The target was the flagellar protein FliJ from Laceyella, with the sequence: MFTHRFEQEILLIQRDIQDCERQIAFHQDEMQRAHRHGETEIERFHRQEQLRWERKLRECTRDLIQAEQRLELAKQEEAAFLARNSDARQAGRSRNTWS

The starting minibinder, 94 residues long, was: SAREIRREIRKRMKQAMKLVERVQRALARGEDIEDDIDEALDFLSDFERFLRETKDAVLRSGSRNSAKLLSFIYQFEDAAFRIKRGLRRLRFSD

Backbone model:
Amino acid sequence: MFTHRFEQEILLIQRDIQDCERQIAFHQDEMQRAHRHGETEIERFHRQEQLRWERKLRECTRDLIQAEQRLELAKQEEAAFLARNSDARQAGRSRNTWS
Amino acid sequence: SAREIRREIRKRMKQAMKLVERVQRALARGEDIEDDIDEALDFLSDFERFLRETKDAVLRSGSRNSAKLLSFIYQFEDAAFRIKRGLRRLRFSD
């Protein structure tokens, strides 16, 4: 299918996004735990890691937008192809009708 | 131990790089690369899971060396992320 590759790409990017979201949640939880235990250095470390993963999430989000644009273009190309094939079939039927 | 953890991480990263080199060789020869990329992506996903599990264990241990070891683990998480992103782009781009 003409669009299948682009749909596969989107699924892989969505998995990467889910992984980033899990890491952000993990570091948020660990930061809260460190705060409760007065572990200031560990708390700061997890805050820094949360920011790293949020940056990665933004990168994956840009990748998703681009992949969605490629899928939309592929859908437009497929529709144009099918319209040309439909027009050719109808033109052939009209010529044969008078025969 | 920290030494054993670092050794296992380096071993797995070396394995990942061998898979990436296989992709590069196939690309240079003009061969299909999709199966090699998929294998590398699967391995890297497993490696990321291992790194997360190791990170959890290190945090629970309370070792004095945990900050350095955690930084080491996070560097490899970042590398794996970057490699996966590059392989995905290669697999799905024109």
């Amino acid at each position: 299918m003409f669009t299948h590759r682009f749909e596969q790409e989107i699924l892989l990017i969505q998995r990467d996004i889910q992984d980033c979201e899990r890491q952000i949640a993990f570091h948020q939880d660990e930061m809260q735990r460190a705060h409760r235990h007065g572990e200031t250095e560990i708390e700061r470390f997890h805050r820094q890691e949360q920011l790293r993963w949020e940056r990665k999430l933004r990168e994956c989000t840009r990748d998703l937008i681009q992949a969605e644009q490629r899928l939309e273009l592929a859908k437009q190309e497929e529709a144009a192809f099918l319209a040309r094939n439909s027009d050719a079939r109808q033109a052939g039927r009209s010529r044969n009708t008078w025969s | 131990s920290a030494r054993e953890i670092r050794r296992e991480i380096r071993k797995r990263m070396k394995q990942a790089m061998k898979l990436v080199e296989r992709v590069q060789r196939a690309l240079a020869r003009g061969e299909d690369i999709e199966d090699d990329i998929d294998e590398a992506l699967d391995f890297l996903s497993d490696f990321e899971r291992f790194l997360r599990e190791t990170k959890d264990a290190v945090l629970r241990s309370g070792s004095r060396n945990s900050a350095k070891l955690l930084s080491f683990i996070y560097q490899f998480e970042d590398a794996a992320f970057r490699i996966k992103r590059g392989l995905r782009r290669l697999r799905f781009s024109d």

Every structure and binding outcome described here was computed rather than measured.

The site lay on the target's helices and mixed acidic residues (E9, D16, E49, E59, D63), basic residues (R5, R15, R52, K56) and nonpolar patches (L12, F45, C60). The binder met it mainly with helix 3, with some help from helix 2. Each variant was built on, and compared with, the best design so far, called the parent sequence.

The first substitution, F81W, changed a helix 3 phenylalanine that rested against target K56 and C60. With tryptophan introduced, binding was predicted to improve, and F81W entered the parent sequence. W81 kept those contacts, reached target D16 and hydrogen-bonded to target E59, while binder E77 gained a salt bridge to target K56. The larger ring probably helped by covering more surface and offering an NH donor that phenylalanine lacks.

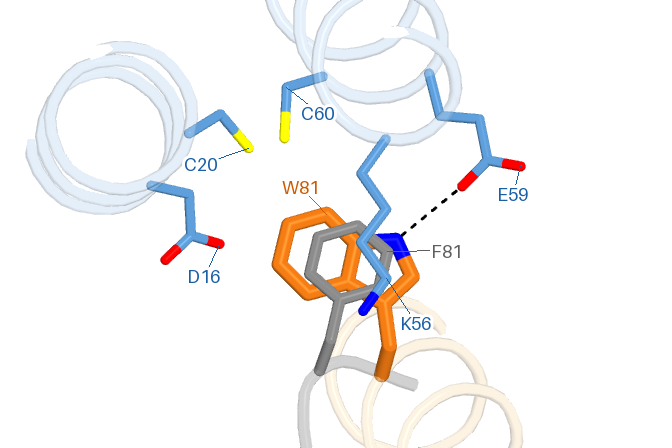
F81W is shown with target D16, C20, K56, E59 and C60, with the old side chain in gray, the new one in orange and target residues in blue. Only one of the repeated predictions is pictured each time, with dashes for its possible hydrogen bonds; only those that persist from model to model count as bonds in the text.

R82H replaced the neighboring arginine, which had no stable contact with the target. It appeared to impair predicted binding and was dropped. H82 only grazed target E59, and the contacts of binder E77 with target K56 and binder R88 with target E9 disappeared. The cost may therefore have been indirect.

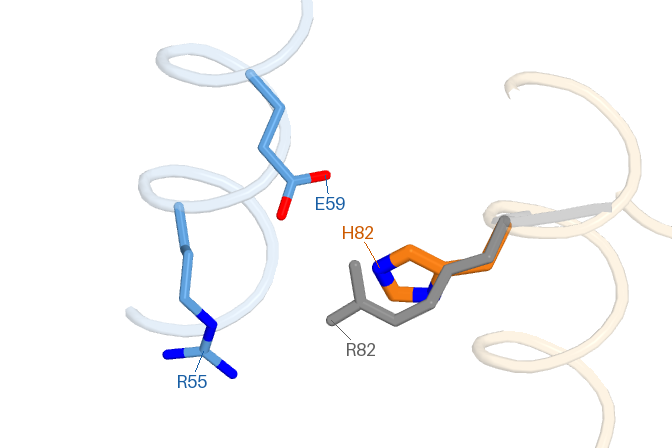
R82H is shown with target R55 and E59.

E34R+S45E altered helix 2, where E34 brushed target R5 and S45 made no lasting contact. The computed verdict was unfavorable, and the parent sequence stayed. R34 found no steady partner, and E45 scarcely reached target R15. Binder R88 now sat near the like-charged target R15, and binder Y74 lost its hydrogen bond to target E49. These shifts may explain the decline, but neither substitution could be blamed alone.

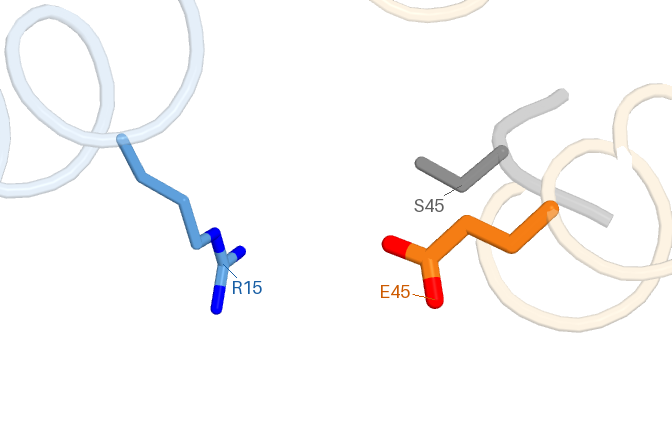
S45E is shown with target R15.

Y74Q+S93M changed two helix 3 residues. Y74 lay against target F45, E49 and R52 and hydrogen-bonded to E49, while S93 skimmed target R5. The modelled complex bound more tightly than that of the parent sequence, so both were kept. Q74 preserved the hydrogen bond and the R52 contact, and binder K55 now leaned on target F45. M93 still touched R5 only lightly. The aromatic ring thus seemed dispensable, though the source of the gain was unclear.

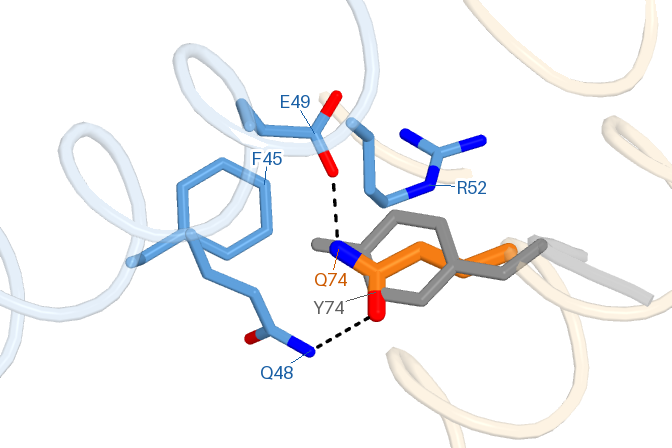
Y74Q is shown with target F45, Q48, E49 and R52.

Q74L+R85Y replaced that glutamine, bonded to target E49, and a helix 3 arginine that formed salt bridges with target E59 and D63. This variant was expected to bind far less avidly than the parent sequence and was discarded. L74 made only glancing contact with target F45, E49 and R52, and Y85 rested on D63. Leucine's side chain cannot hydrogen-bond and tyrosine carries no positive charge, so either could have suited these acidic partners poorly.

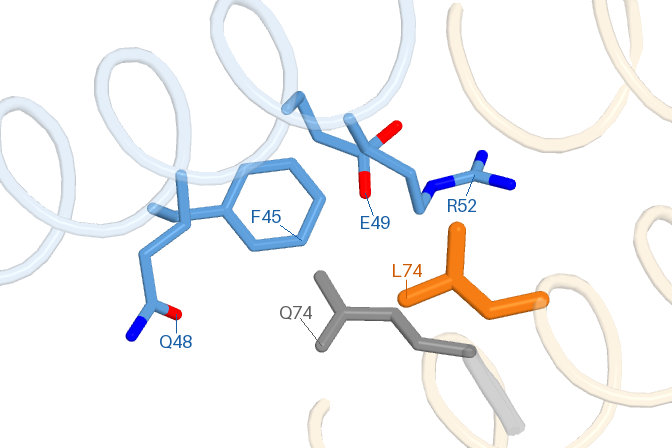
Q74L is shown with target F45, Q48, E49 and R52.

F92I lay near the end of helix 3, where the phenylalanine contacted target Q8, E9 and L12 and made a backbone hydrogen bond with target R5. With isoleucine introduced, the predicted verdict was improvement, and the substitution was carried forward. I92 nestled against target R5, Q8 and L12. Farther along, binder R85 exchanged target E59 for D16 as a salt-bridge partner, and binder W81 lost its contacts with both. A compact, branched hydrophobe may have fitted this patch better than a ring.

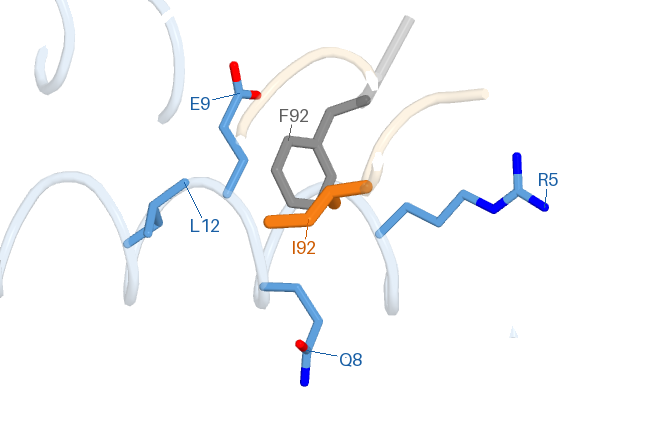
F92I is shown with target R5, Q8, E9 and L12.

R89S+I92N exchanged that isoleucine and a helix 3 arginine that paired with target E9 and D63 while lying near target R70. With both introduced, binding was predicted to weaken, and neither was retained. S89 had no steady contact, and N92 hydrogen-bonded to target E9 but gave up the packing on R5, Q8 and L12. The new bond apparently did not repay the lost nonpolar contact and salt bridges.

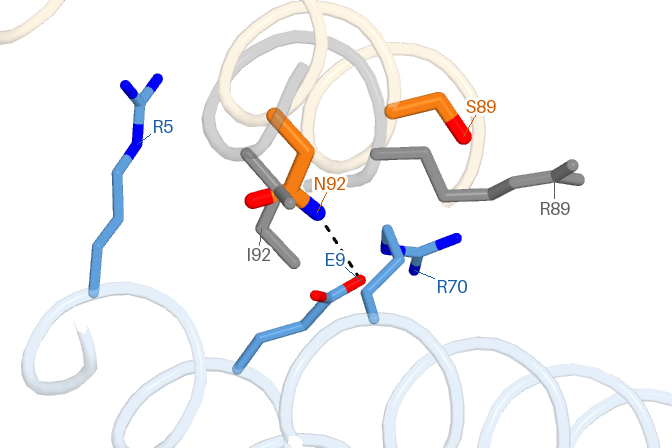
R89S+I92N is shown with target R5, E9 and R70, with the old binder laid onto the new pose.

Q74E turned the binder amide that bonded to target E49 and touched target R52 into an acid. It appeared to impair computed binding severely, so glutamine stayed. E74 still lay against R52, but the hydrogen bond had given way to a negative charge beside E49. Because the two side chains are nearly identical in shape, repulsion and the missing donor were the likely causes.

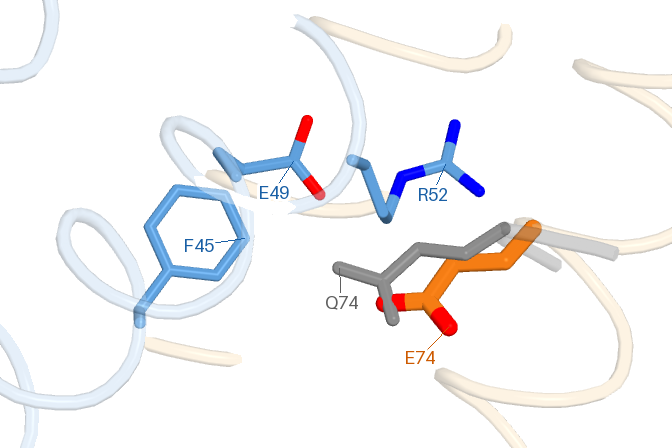
Q74E is shown with target F45, E49 and R52.

R85N shortened the binder arginine that now lay against target D16 and C60 and formed salt bridges with D16 and D63. The predicted verdict was strongly unfavorable, and the variant was set aside. N85 hardly reached D16, and binder R89 lost its salt bridge to target E9. This acidic cluster seemed to need a long, positive side chain, a reading that also fitted the variant containing R85Y.

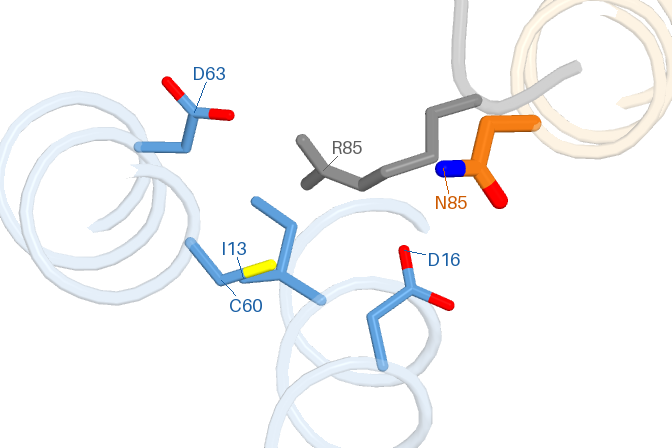
R85N is shown with target I13, D16, C60 and D63.

K55F+I92E involved both ends of the interface. K55, on helix 2, touched target F45 and paired with target E49 near R52, while I92 sat on target R5, Q8 and L12. The modelled complex bound far less tightly than that of the parent sequence, and the pair was rejected. F55 kept only the F45 contact, and E92 only L12. The lost salt bridge, a charge placed against leucine, or both could have been responsible.

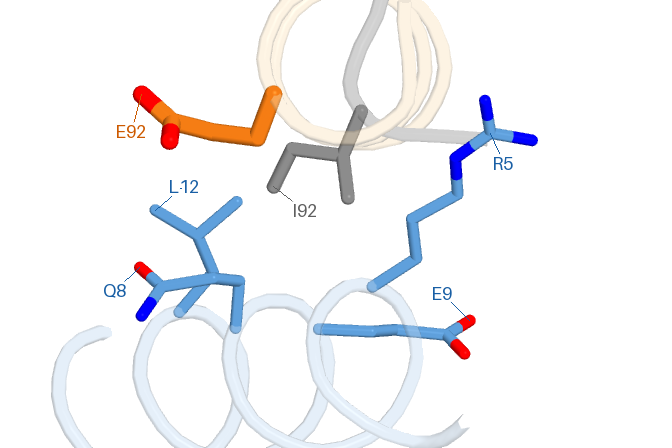
I92E is shown with target R5, Q8, E9 and L12.

R82K+R89Q replaced two binder arginines: R82, by now paired with target E59, and R89, paired with target E9 and D63. The variant was expected to bind about as well as the parent sequence, which remained in place. K82 had no stable contact, whereas Q89 hydrogen-bonded to target R70, and binder W81 and R85 regained their bonds to E59. Trading a like-charge neighbor for a hydrogen bond may have helped offset the lost salt bridges.

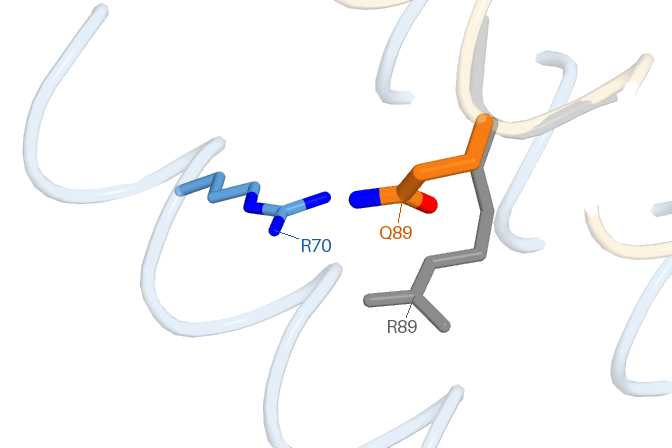
R89Q is shown with target R70, with the old binder laid onto the new pose.

R82H+R88E changed the binder arginine paired with target E59 and another on helix 3 that touched target L12 and paired with target D16. With both introduced, the computed verdict was improvement, and this became the parent sequence. H82 hydrogen-bonded to E59, which also gained a salt bridge from binder R85. E88 kept the L12 contact and paired with target R15, despite lying near D16. R82H alone had hurt an earlier parent sequence, so the new R15 pairing was a plausible source of the gain, but the background had changed and R88E was never tried alone.

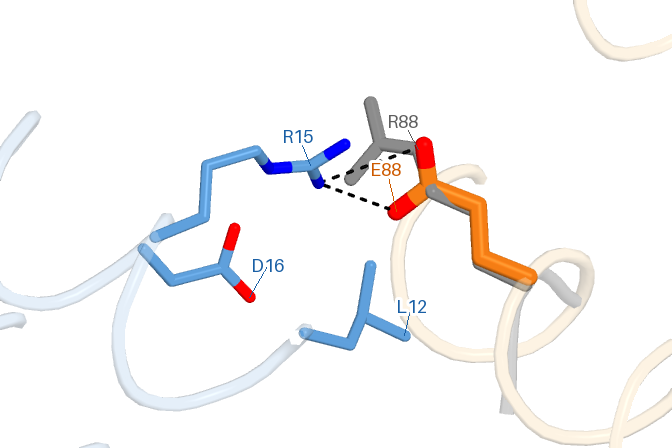
R88E is shown with target L12, R15 and D16.

D42A removed a helix 2 acid that had no steady partner on the target. With alanine introduced, binding was predicted to stay about the same, and the substitution was not adopted. A42 made no lasting contact either, which probably explained the indifference.

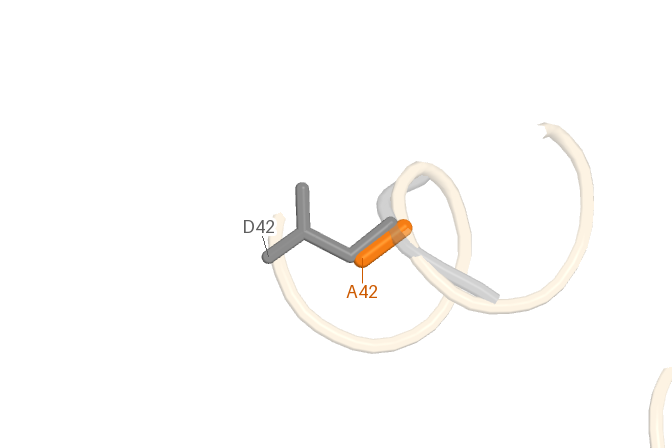
D42A is shown, with no target residue close enough to draw.

S63G changed a binder loop serine that did not consistently touch the target. It appeared to have essentially no effect on predicted binding, and serine stayed. G63 just brushed target E41, presumably too lightly to matter.

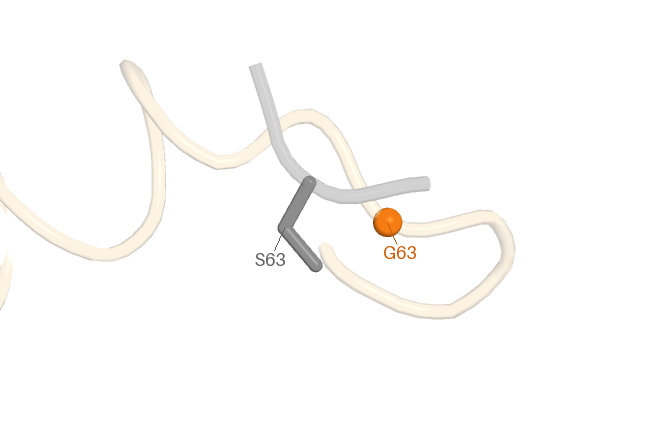
S63G is shown, with no target residue close enough to draw.

L70I+Q75G altered helix 3, where L70 rested on target F45 and Q75 had no stable target contact. The computed verdict was strongly unfavorable, and both were discarded. The variant could not be placed reliably on the target, so contacts offered no explanation. Glycine tends to destabilize helices, and isoleucine branches closer to the backbone than leucine, so a looser helix or a poorer fit on F45 was possible.

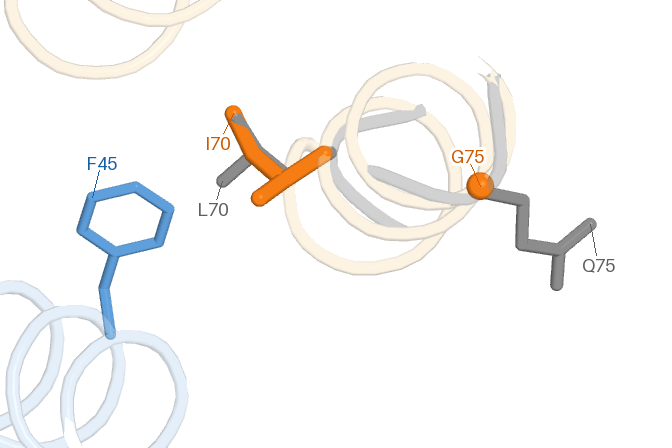
L70I+Q75G is shown with target F45, with the variant laid onto the earlier design's pose.

D46R reversed the charge of a helix 2 residue with no persistent target contact. The modelled complex bound about as tightly as that of the parent sequence, which was kept. R46 also found no partner, suggesting that charge here mattered little.

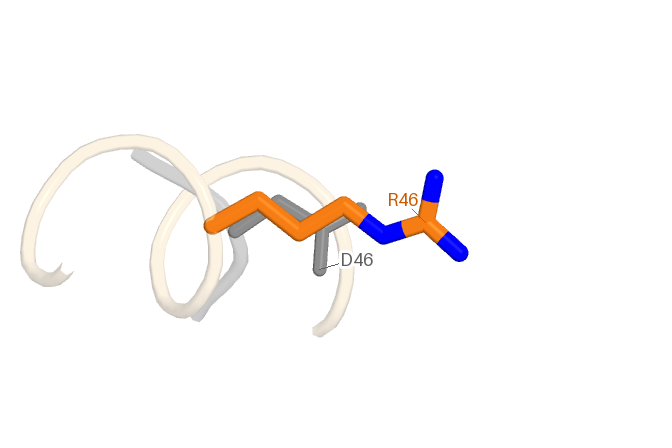
D46R is shown, with no target residue close enough to draw.

The best design overall carried Y74Q+F81W+R82H+R88E+F92I+S93M. It was predicted to bind far better than the starting minibinder, with a confidently modelled interface. Its sequence was: SAREIRREIRKRMKQAMKLVERVQRALARGEDIEDDIDEALDFLSDFERFLRETKDAVLRSGSRNSAKLLSFIQQFEDAAWHIKRGLERLRIMD

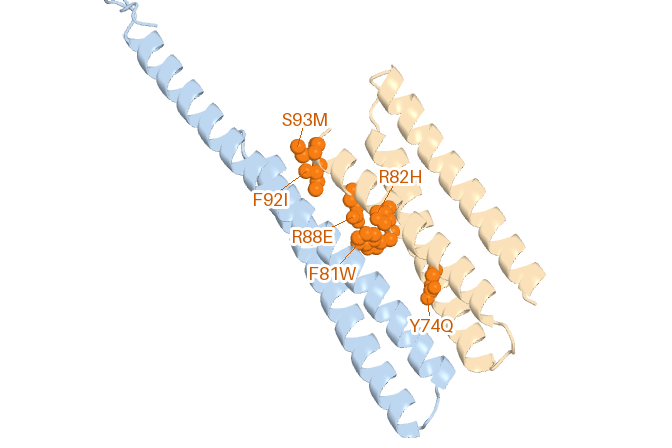
The whole final complex is shown with the target in pale blue, the binder in pale orange and the side chains that differ from the start as orange spheres.

Taken together, the predictions favored a binder whose helix 3 matched the target's charges locally. Single substitutions gave the clearest lessons: a long, positive arginine at binder position 85 for target D16, E59 and D63; a neutral hydrogen-bond donor at 74 for target E49; tryptophan at 81 over target K56 and C60; and a compact hydrophobe at 92 against target R5, Q8 and L12.

Paired substitutions gave less direct support for binder H82 and E88 facing target E59 and R15, binder K55 and L70 around target F45, and binder M93 beside target R5 and F6. Binder E77 and D78 formed salt bridges in the target's R52 and K56 region but were never varied. Binder position 89 tolerated glutamine alongside R82K, and the substitutions at 42, 46 and 63 made little difference.

The predictions disfavored an acid at binder position 74 and a short, neutral residue at 85. With less certainty, they also argued against leucine at 74, polar or acidic residues at 92, loss of the lysine at 55, and isoleucine at 70 combined with glycine at 75.